A tryptophan marks one end of a long, largely helical site on the mobilization protein MobC from Dermacoccaceae, the target here. A cluster of methionines and a loop bearing phenylalanines lie toward the other end. All structures here, and whether each change helps or hurts binding, are computed predictions that no experiment has checked.

The target sequence: MAAEETPESGGRDGIFRRRRTDGRREHRTVIKHTAAEWARVQSMAHVAGISVPRLYERALFAGGVVQAQELASIQLEMEAALRMIGLAGSNLNQAAKVANATGEVHWPQIQAAADVVTDRLMQLVSIMGRLPDGSFGEAFPGDEQDADRVFE

The starting design, a 70-residue minibinder: SEKELYRKLRRNFKKLLELIEALKRLSSGNSSDAQDAVELIKAIKKVIKEIKDSMDELMDEEAEEERKKK

This is the structural model for those sequences.
Amino acid sequence: MAAEETPESGGRDGIFRRRRTDGRREHRTVIKHTAAEWARVQSMAHVAGISVPRLYERALFAGGVVQAQELASIQLEMEAALRMIGLAGSNLNQAAKVANATGEVHWPQIQAAADVVTDRLMQLVSIMGRLPDGSFGEAFPGDEQDADRVFE
Amino acid sequence: SEKELYRKLRRNFKKLLELIEALKRLSSGNSSDAQDAVELIKAIKKVIKEIKDSMDELMDEEAEEERKKK
């Protein structure tokens, strides 16, 4: 079974992958990780939708290591903010179930959950304004780009 | 496309803020209708789900664009 990993499948080639036209990738580096580092690197690669070697390559050649880590951090922060909004939505849903069953609306609970949603949404706006191409920040009201405002 | 996803997110963020404001107005007004609060909460949940779906799709599109560079 391991023998099937020999380069018989199109010969490491893709049909016209002339690896040698721009200099062949003949050199390699071994990077060792602790379990915690490996989990973080895998999480970063998973969020970016690429392999770990591709993550490192992108960080070095297209935007630097800091930019790649910033992208992964932005995605993790967005997911955390969305998770908090989801929890607040569940709290709102619970208040709705009580209101349906009893006719009593627990306004302090609803207002607290609504405040969480507002706060986390504003946090999402700020986080998305940090995206490398700035697309979302440019389209949001606080970054008054002409073309994006016209699109509204 | 990525631009369309950003426009959808902006629309849904604005919609969510409007729904939240409406819910808060029910709280501070004399609204006693539990059904109005329940309907607003259902709409809020739906918009939250749409935002999550759009954010997930946006991340998938960014990964696809980076892959094409190679």
């Amino acid at each position: 079974m391991a023998a099937e990993e020999t380069p018989e499948s199109g010969g490491r080639d893709g049909i016209f992958r002339r690896r040698r036209t721009d200099g062949r990738r003949e050199h390699r580096t071994v990077i060792k990780h602790t379990a915690a580092e490996w989990a973080r690197v895998q999480s970063m690669a998973h969020v970016a939708g690429i392999s770990v070697p591709r993550l490192y390559e992108r960080a070095l050649f297209a935007g630097g290591v800091v930019q790649a880590q910033e992208l992964a951090s932005i995605q993790l922060e967005m997911e955390a903010a969305l998770r908090m909004i989801g929890l607040a939505g569940s709290n709102l849903n619970q208040a709705a179930k009580v209101a349906n069953a009893t006719g009593e609306v627990h306004w302090p609970q609803i207002q607290a959950a609504a405040d969480v949603v507002t706060d986390r949404l504003m946090q999402l706006v700020s986080i998305m304004g940090r995206l490398p191409d700035g697309s979302f920040g440019e389209a949001f009201p606080g970054d008054e780009q002409d073309a994006d405002r016209v699109f509204e | 496309s990525e631009k369309e996803l950003y426009r959808k997110l902006r629309r849904n963020f604005k919609k969510l803020l409007e729904l939240i404001e409406a819910l808060k107005r029910l709280s501070s007004g004399n609204s006693s209708d539990a059904q109005d609060a329940v309907e607003l909460i259902k709409a809020i949940k739906k918009v939250i789900k749409e935002i999550k779906d759009s954010m997930d799709e946006l991340m998938d599109e960014e990964a696809e664009e980076e892959r094409k560079k190679k």

The binder lays two helices along the site. Its helix 1 follows the target from F140 back to W107, and its helix 2 returns from G103 to M78. Each round makes one or more swaps in the current lead, the best binder so far, and they carry forward only if the result ranks better.

What does L9Y+K68Y do? The binder's L9, in helix 1, rests against the target's M128 and F136, while K68, near the binder's tail, has no steady partner. The pair ranks worse. Y9 keeps M128 but not F136, and the binder shifts, pulling its Y6 off the target's M128 and S135. Tyrosine may be too bulky at position 9, though neither swap is tested alone.

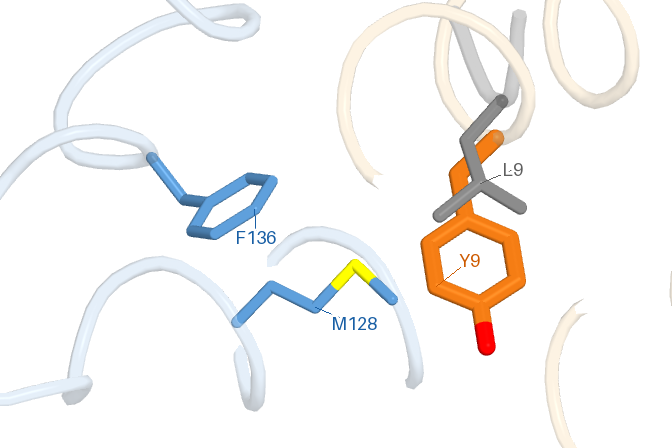
L9Y beside the target's M128 and F136, with the old side chain gray, the new one orange and target residues blue. Throughout, dashed lines are the polar contacts of just the one model drawn; the text counts only contacts that most of the models share.

How does Y6R+L26M fare? At opposite ends of helix 1, Y6 touches the target's M128, L131, S135 and F136, and L26 touches its W107. This design ranks better and becomes the current lead. R6 trades the tyrosine's contacts for a salt bridge to the target's D133, while M26 stays on W107. The charge pairing is a plausible cause, but the flexible methionine could also contribute.

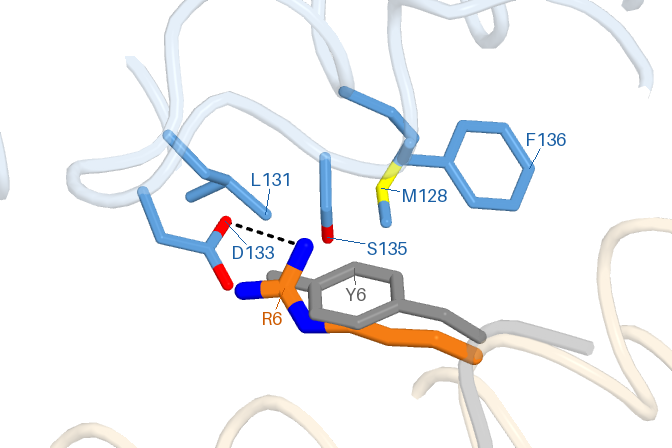
Y6R with the target's M128, L131, D133, S135 and F136.

What comes of R6Q+R10K+F13Y+I48V? In helix 1, R6 pairs with the target's D133, R10 touches its F136, and F13 sits among its L121, L124, V125 and F136. In helix 2, I48 meets the target's I85. The result ranks far worse, and the binder can no longer be placed reliably. Burying a hydroxyl in the greasy patch around position 13 is a likely cost, but any of the swaps could share the blame.

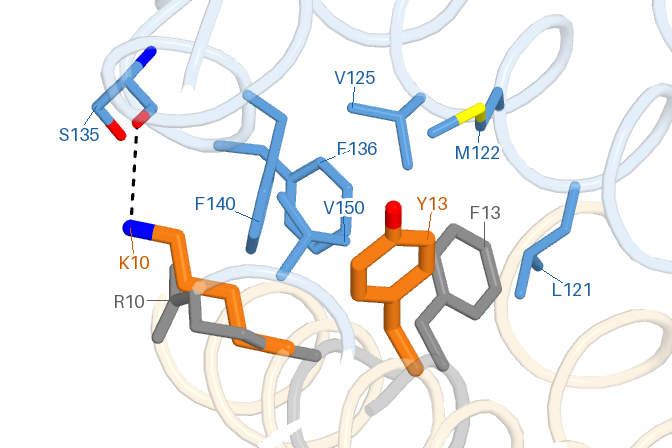
F13Y and R10K near the target's L121, V125, F136 and F140.

What about V38Y alone? V38, in helix 2, lies against the target's A96 and N100. The swap ranks far worse. Y38 retains A96 and loses N100, a small change for so large a drop. The long, polar-tipped side chain may fit poorly against this stretch of helix.

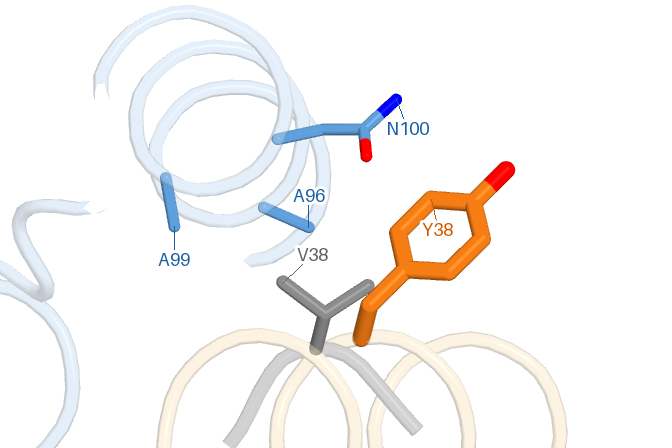
V38Y facing the target's A96, A99 and N100.

How does L16Y compare with the current lead? L16, midway along helix 1, touches the target's V117 and L121. It ranks worse. Y16 keeps both partners and hydrogen-bonds to the target's T118 side chain and the backbone of A114 and T118. But the binder shifts, and despite some gains elsewhere, its F13, L17 and I20 lose the target's L124, L121 and A114, respectively. The new bonds probably do not repay the disturbed packing.

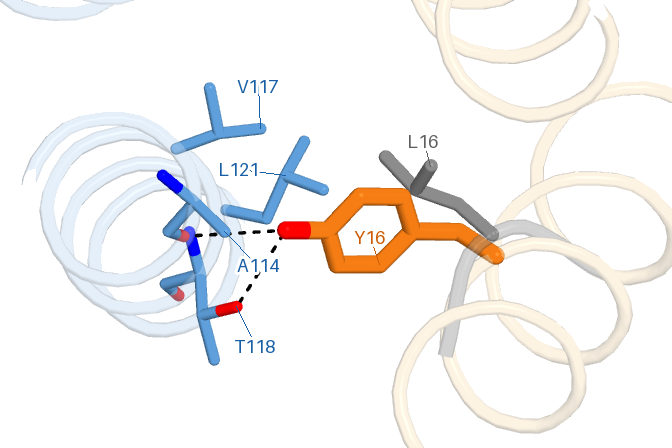
L16Y with the target's A114, V117, T118 and L121, the old binder laid onto the new pose.

Does R10Y change the ranking? The binder's R10 leans on F136 in the target's loop. The design ranks about the same, so the swap is set aside. Y10 reaches the target's M128 instead, and the binder's R6 loses its salt bridge. Gain and loss may cancel.

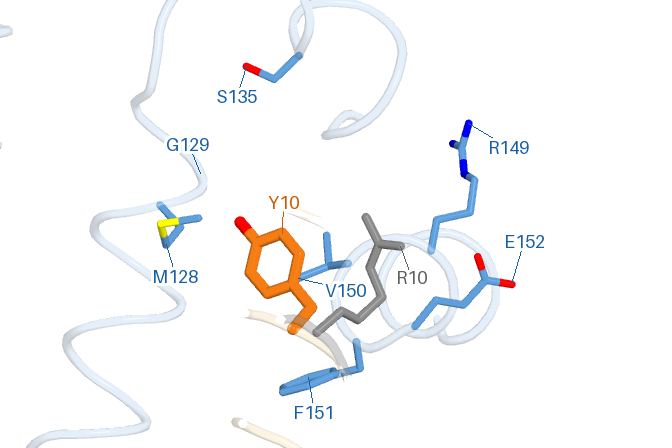
R10Y near the target's M128, G129 and S135.

What happens with E62Y? E62, late in helix 2, makes no lasting contact with the target. This single swap ranks better and joins the current lead. Y62 lies against the target's L71, L131 and P132, although the binder's R6 again loses its salt bridge. The ring likely helps by extending the interface over a nonpolar patch that glutamate suits poorly.

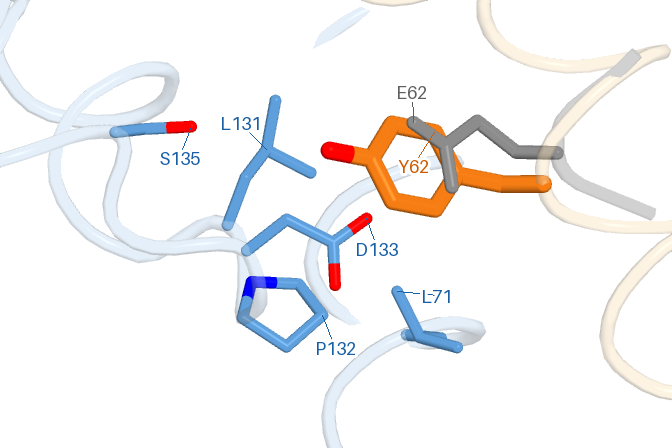
E62Y with the target's L71, L131 and P132.

Where does R6N+L16Y+M26L+V38F land? The binder's R6 now only grazes the target's M128 and D133. L16 meets the target's V117 and L121, M26 its W107, and V38 its A96 and N100. The ranking is essentially unchanged, and the current lead stays. N6 hydrogen-bonds to the target's S135, Y16 repeats its earlier hydrogen bonds, and L26 and F38 keep their positions' partners. The other swaps may offset the cost of Y16. Since phenylalanine is tolerated at 38 here, bulk alone seems not to explain V38Y.

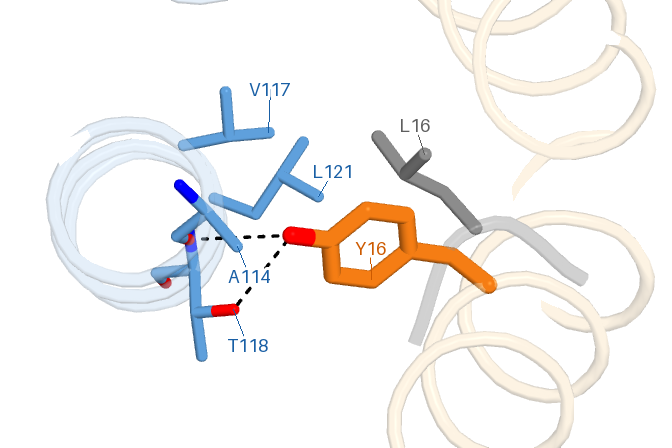
L16Y among the target's A114, V117, T118 and L121.

And R6I+R10Y+M26L+Q35K? Of these binder residues, only M26 has a firm partner, the target's W107. R6 brushes the target's M128 and D133, R10 its loop around F140, and Q35 its N100. This round finishes about level, and nothing is kept. I6 settles on M128 and D133, Y10 reaches the target's V125, M128 and G137, L26 holds W107, and K35 finds no steady partner. The contacts do not explain why the added packing brings no gain.

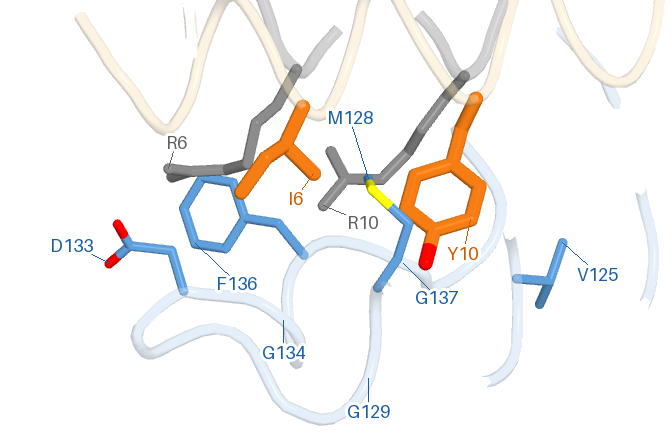
R10Y and R6I with the target's V125, M128, D133 and G137.

What is the effect of L23A? L23, late in helix 1, touches the target's I110. The design ranks worse. A23 no longer reaches I110 and only skims the target's W107, so removing most of the side chain probably leaves a gap in the hydrophobic interface.

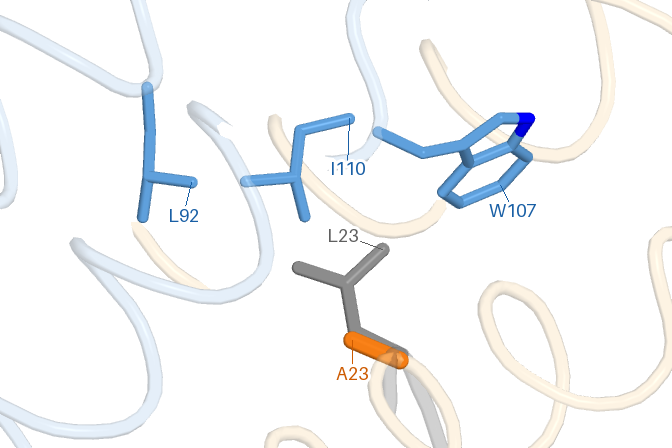
L23A near the target's L92, W107 and I110.

How does I20W turn out? The binder's I20 sits against the target's A114 and V117. The swap ranks far worse, with no dependable placement of the binder. There are no new contacts to read, but tryptophan is probably too large for the space between these helices.

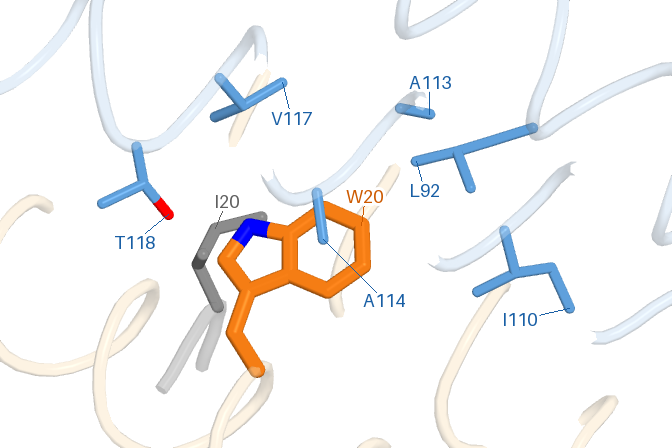
I20W with the target's L92, I110, A114 and V117.

What follows from I20F+I41V+M55I+E66W? The binder's I20 meets the target's A114 and V117. Along helix 2, I41 touches the target's L92 and A96, M55 its M78, L82, L124 and M128, and E66 its L71. Together the swaps rank far worse. F20 adds L92, V41 keeps its partners, I55 loses M128, and W66 moves to the target's A68. The binder's K24 also loses the target's A114 and a salt bridge to D115. A ring at 20 may again crowd the helices, though this round cannot isolate it.

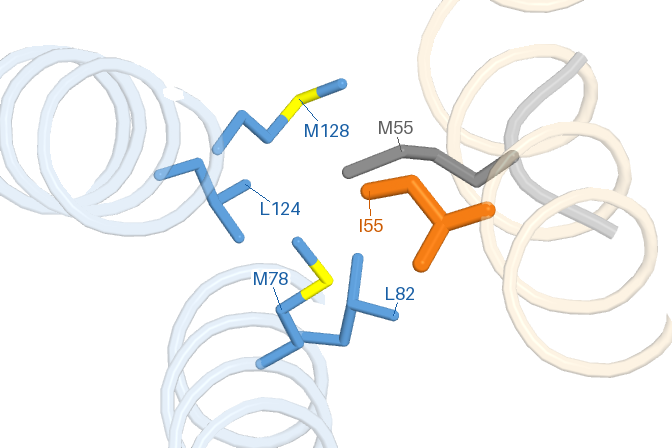
M55I among the target's M78, L82, L124 and M128.

How does R10Y+K24L+K45N+M59F do? In helix 1, R10 skims the target's loop, and K24 touches its A114 and pairs with its D115. In helix 2, K45 meets the target's N93, and M59 its Q75 and M78. The set ranks better, and all four swaps enter the current lead. Y10 lies against the target's M128, E138 and F140, and L24 against its Q111 and A114. N45 hydrogen-bonds to the target's N93 and G89 backbone, while F59 adds its I74 and L131. Broader nonpolar cover and a short hydrogen-bonding amide may both help, but no one swap can be credited.

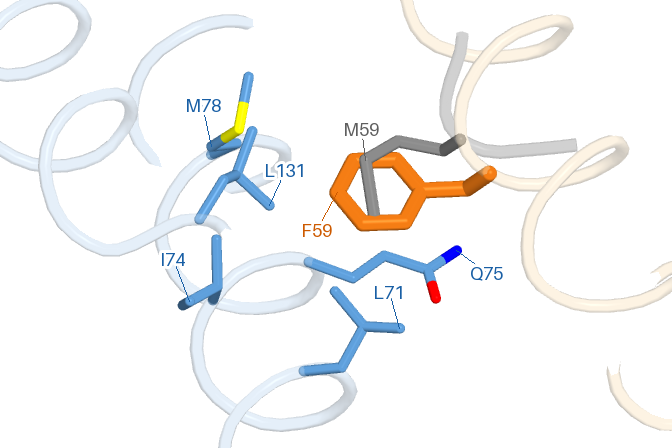
M59F with the target's I74, Q75, M78 and L131.

What does V38I bring? The binder's V38 still rests on the target's A96 and N100. It ranks about the same and is not adopted. I38 adds the target's A99 just as the binder's A34 loses it, so the contact seems merely to change hands.

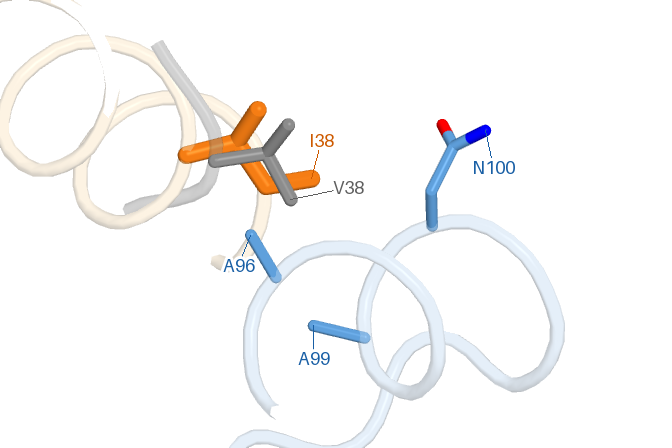
V38I facing the target's A96, A99 and N100.

What about L16I+A34V+N45D+F59Q? The binder's L16 touches the target's V117 and L121. In helix 2, A34 meets the target's A99 and G103, N45 bonds to its G89 and N93, and F59 covers its I74, Q75, M78 and L131. This version ranks worse. V34 keeps its partners, but I16 loses V117, D45 loses G89, and Q59 retains only M78. Aspartate lacks asparagine's hydrogen-bond donor and glutamine is a poor match for a greasy patch, so either could contribute.

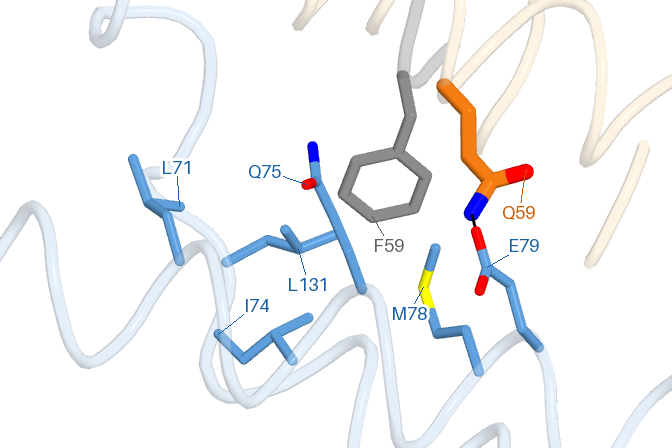
F59Q with the target's I74, Q75, M78 and L131.

Where does V38I+K68R rank? The binder's V38 touches the target's A96 and N100, while K68 in its tail has no regular partner. The pair comes out about even with the current lead and is dropped. I38 again takes over the target's A99 from the binder's A34. R68 stays free, so exchanging one positive charge for another there probably matters little.

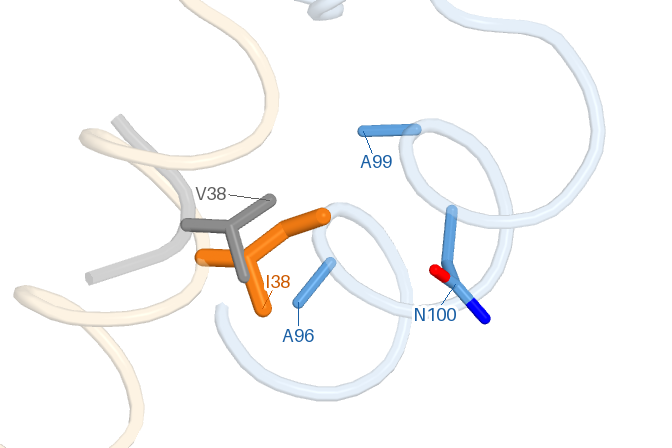
V38I beside the target's A96, A99 and N100.

What results from M26L+S27G+A34P+F59M? The binder's M26 and S27 both touch the target's W107. A34 meets the target's A99 and G103, and F59 its I74, Q75, M78 and L131. The ranking hardly moves, so the current lead stands. L26 holds W107, G27 only grazes it, P34 meets the target's G103 and V105, and M59 gives up I74 and L131. A new hydrogen bond from the binder's Y62 to the target's P132 backbone may help balance the losses.

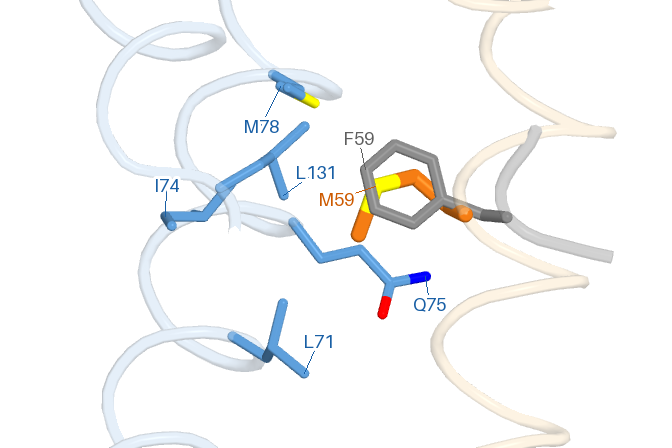
F59M with the target's I74, Q75, M78 and L131.

Which design is best overall? It is the one from round thirteen, carrying Y6R+R10Y+K24L+L26M+K45N+M59F+E62Y. It ranks far better than the start, and its interface is predicted with confidence.

Its sequence: SEKELRRKLYRNFKKLLELIEALLRMSSGNSSDAQDAVELIKAINKVIKEIKDSMDELFDEYAEEERKKK

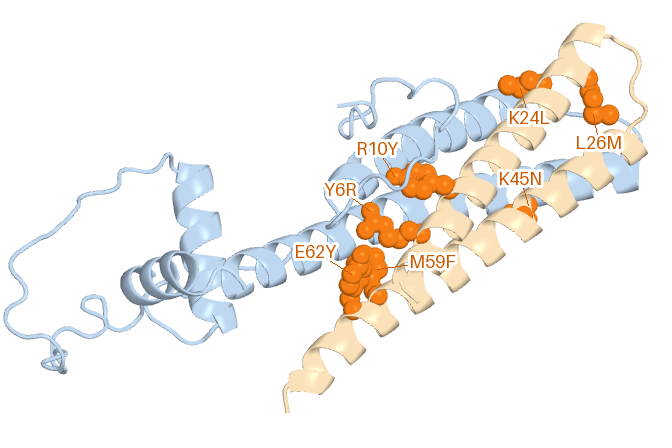
The whole final complex, with the target pale blue, the binder pale orange and side chains that differ from the start as orange spheres.

So what does this target want from a binder? The predictions favor a long hydrophobic face with side chains sized to their places. On helix 1, that means phenylalanine at 13 against the target's L121, L124 and V125, leucine at 16 and isoleucine at 20 around its V117, and leucine at 23 by its W107 and I110. Methionine or leucine at 26 can cover that tryptophan, and binder positions 6 and 10 accept varied side chains.

On helix 2, they favor valine or isoleucine at 38 and tyrosine at 62, the only gain traced to a single swap, over the target's L71 and L131. Asparagine at 45, bonding to the target's G89 and N93, and phenylalanine at 59, near its I74 and M78, are favored as part of a group.

The predictions argue against large rings at binder position 20, alanine at 23, tyrosine at 38 and tyrosine on its own at 16. Less certainly, they disfavor tyrosine at 9 or 13, aspartate at 45 and glutamine at 59. Predicted binding gains more from extending the edge of this interface than from pushing larger residues into its middle.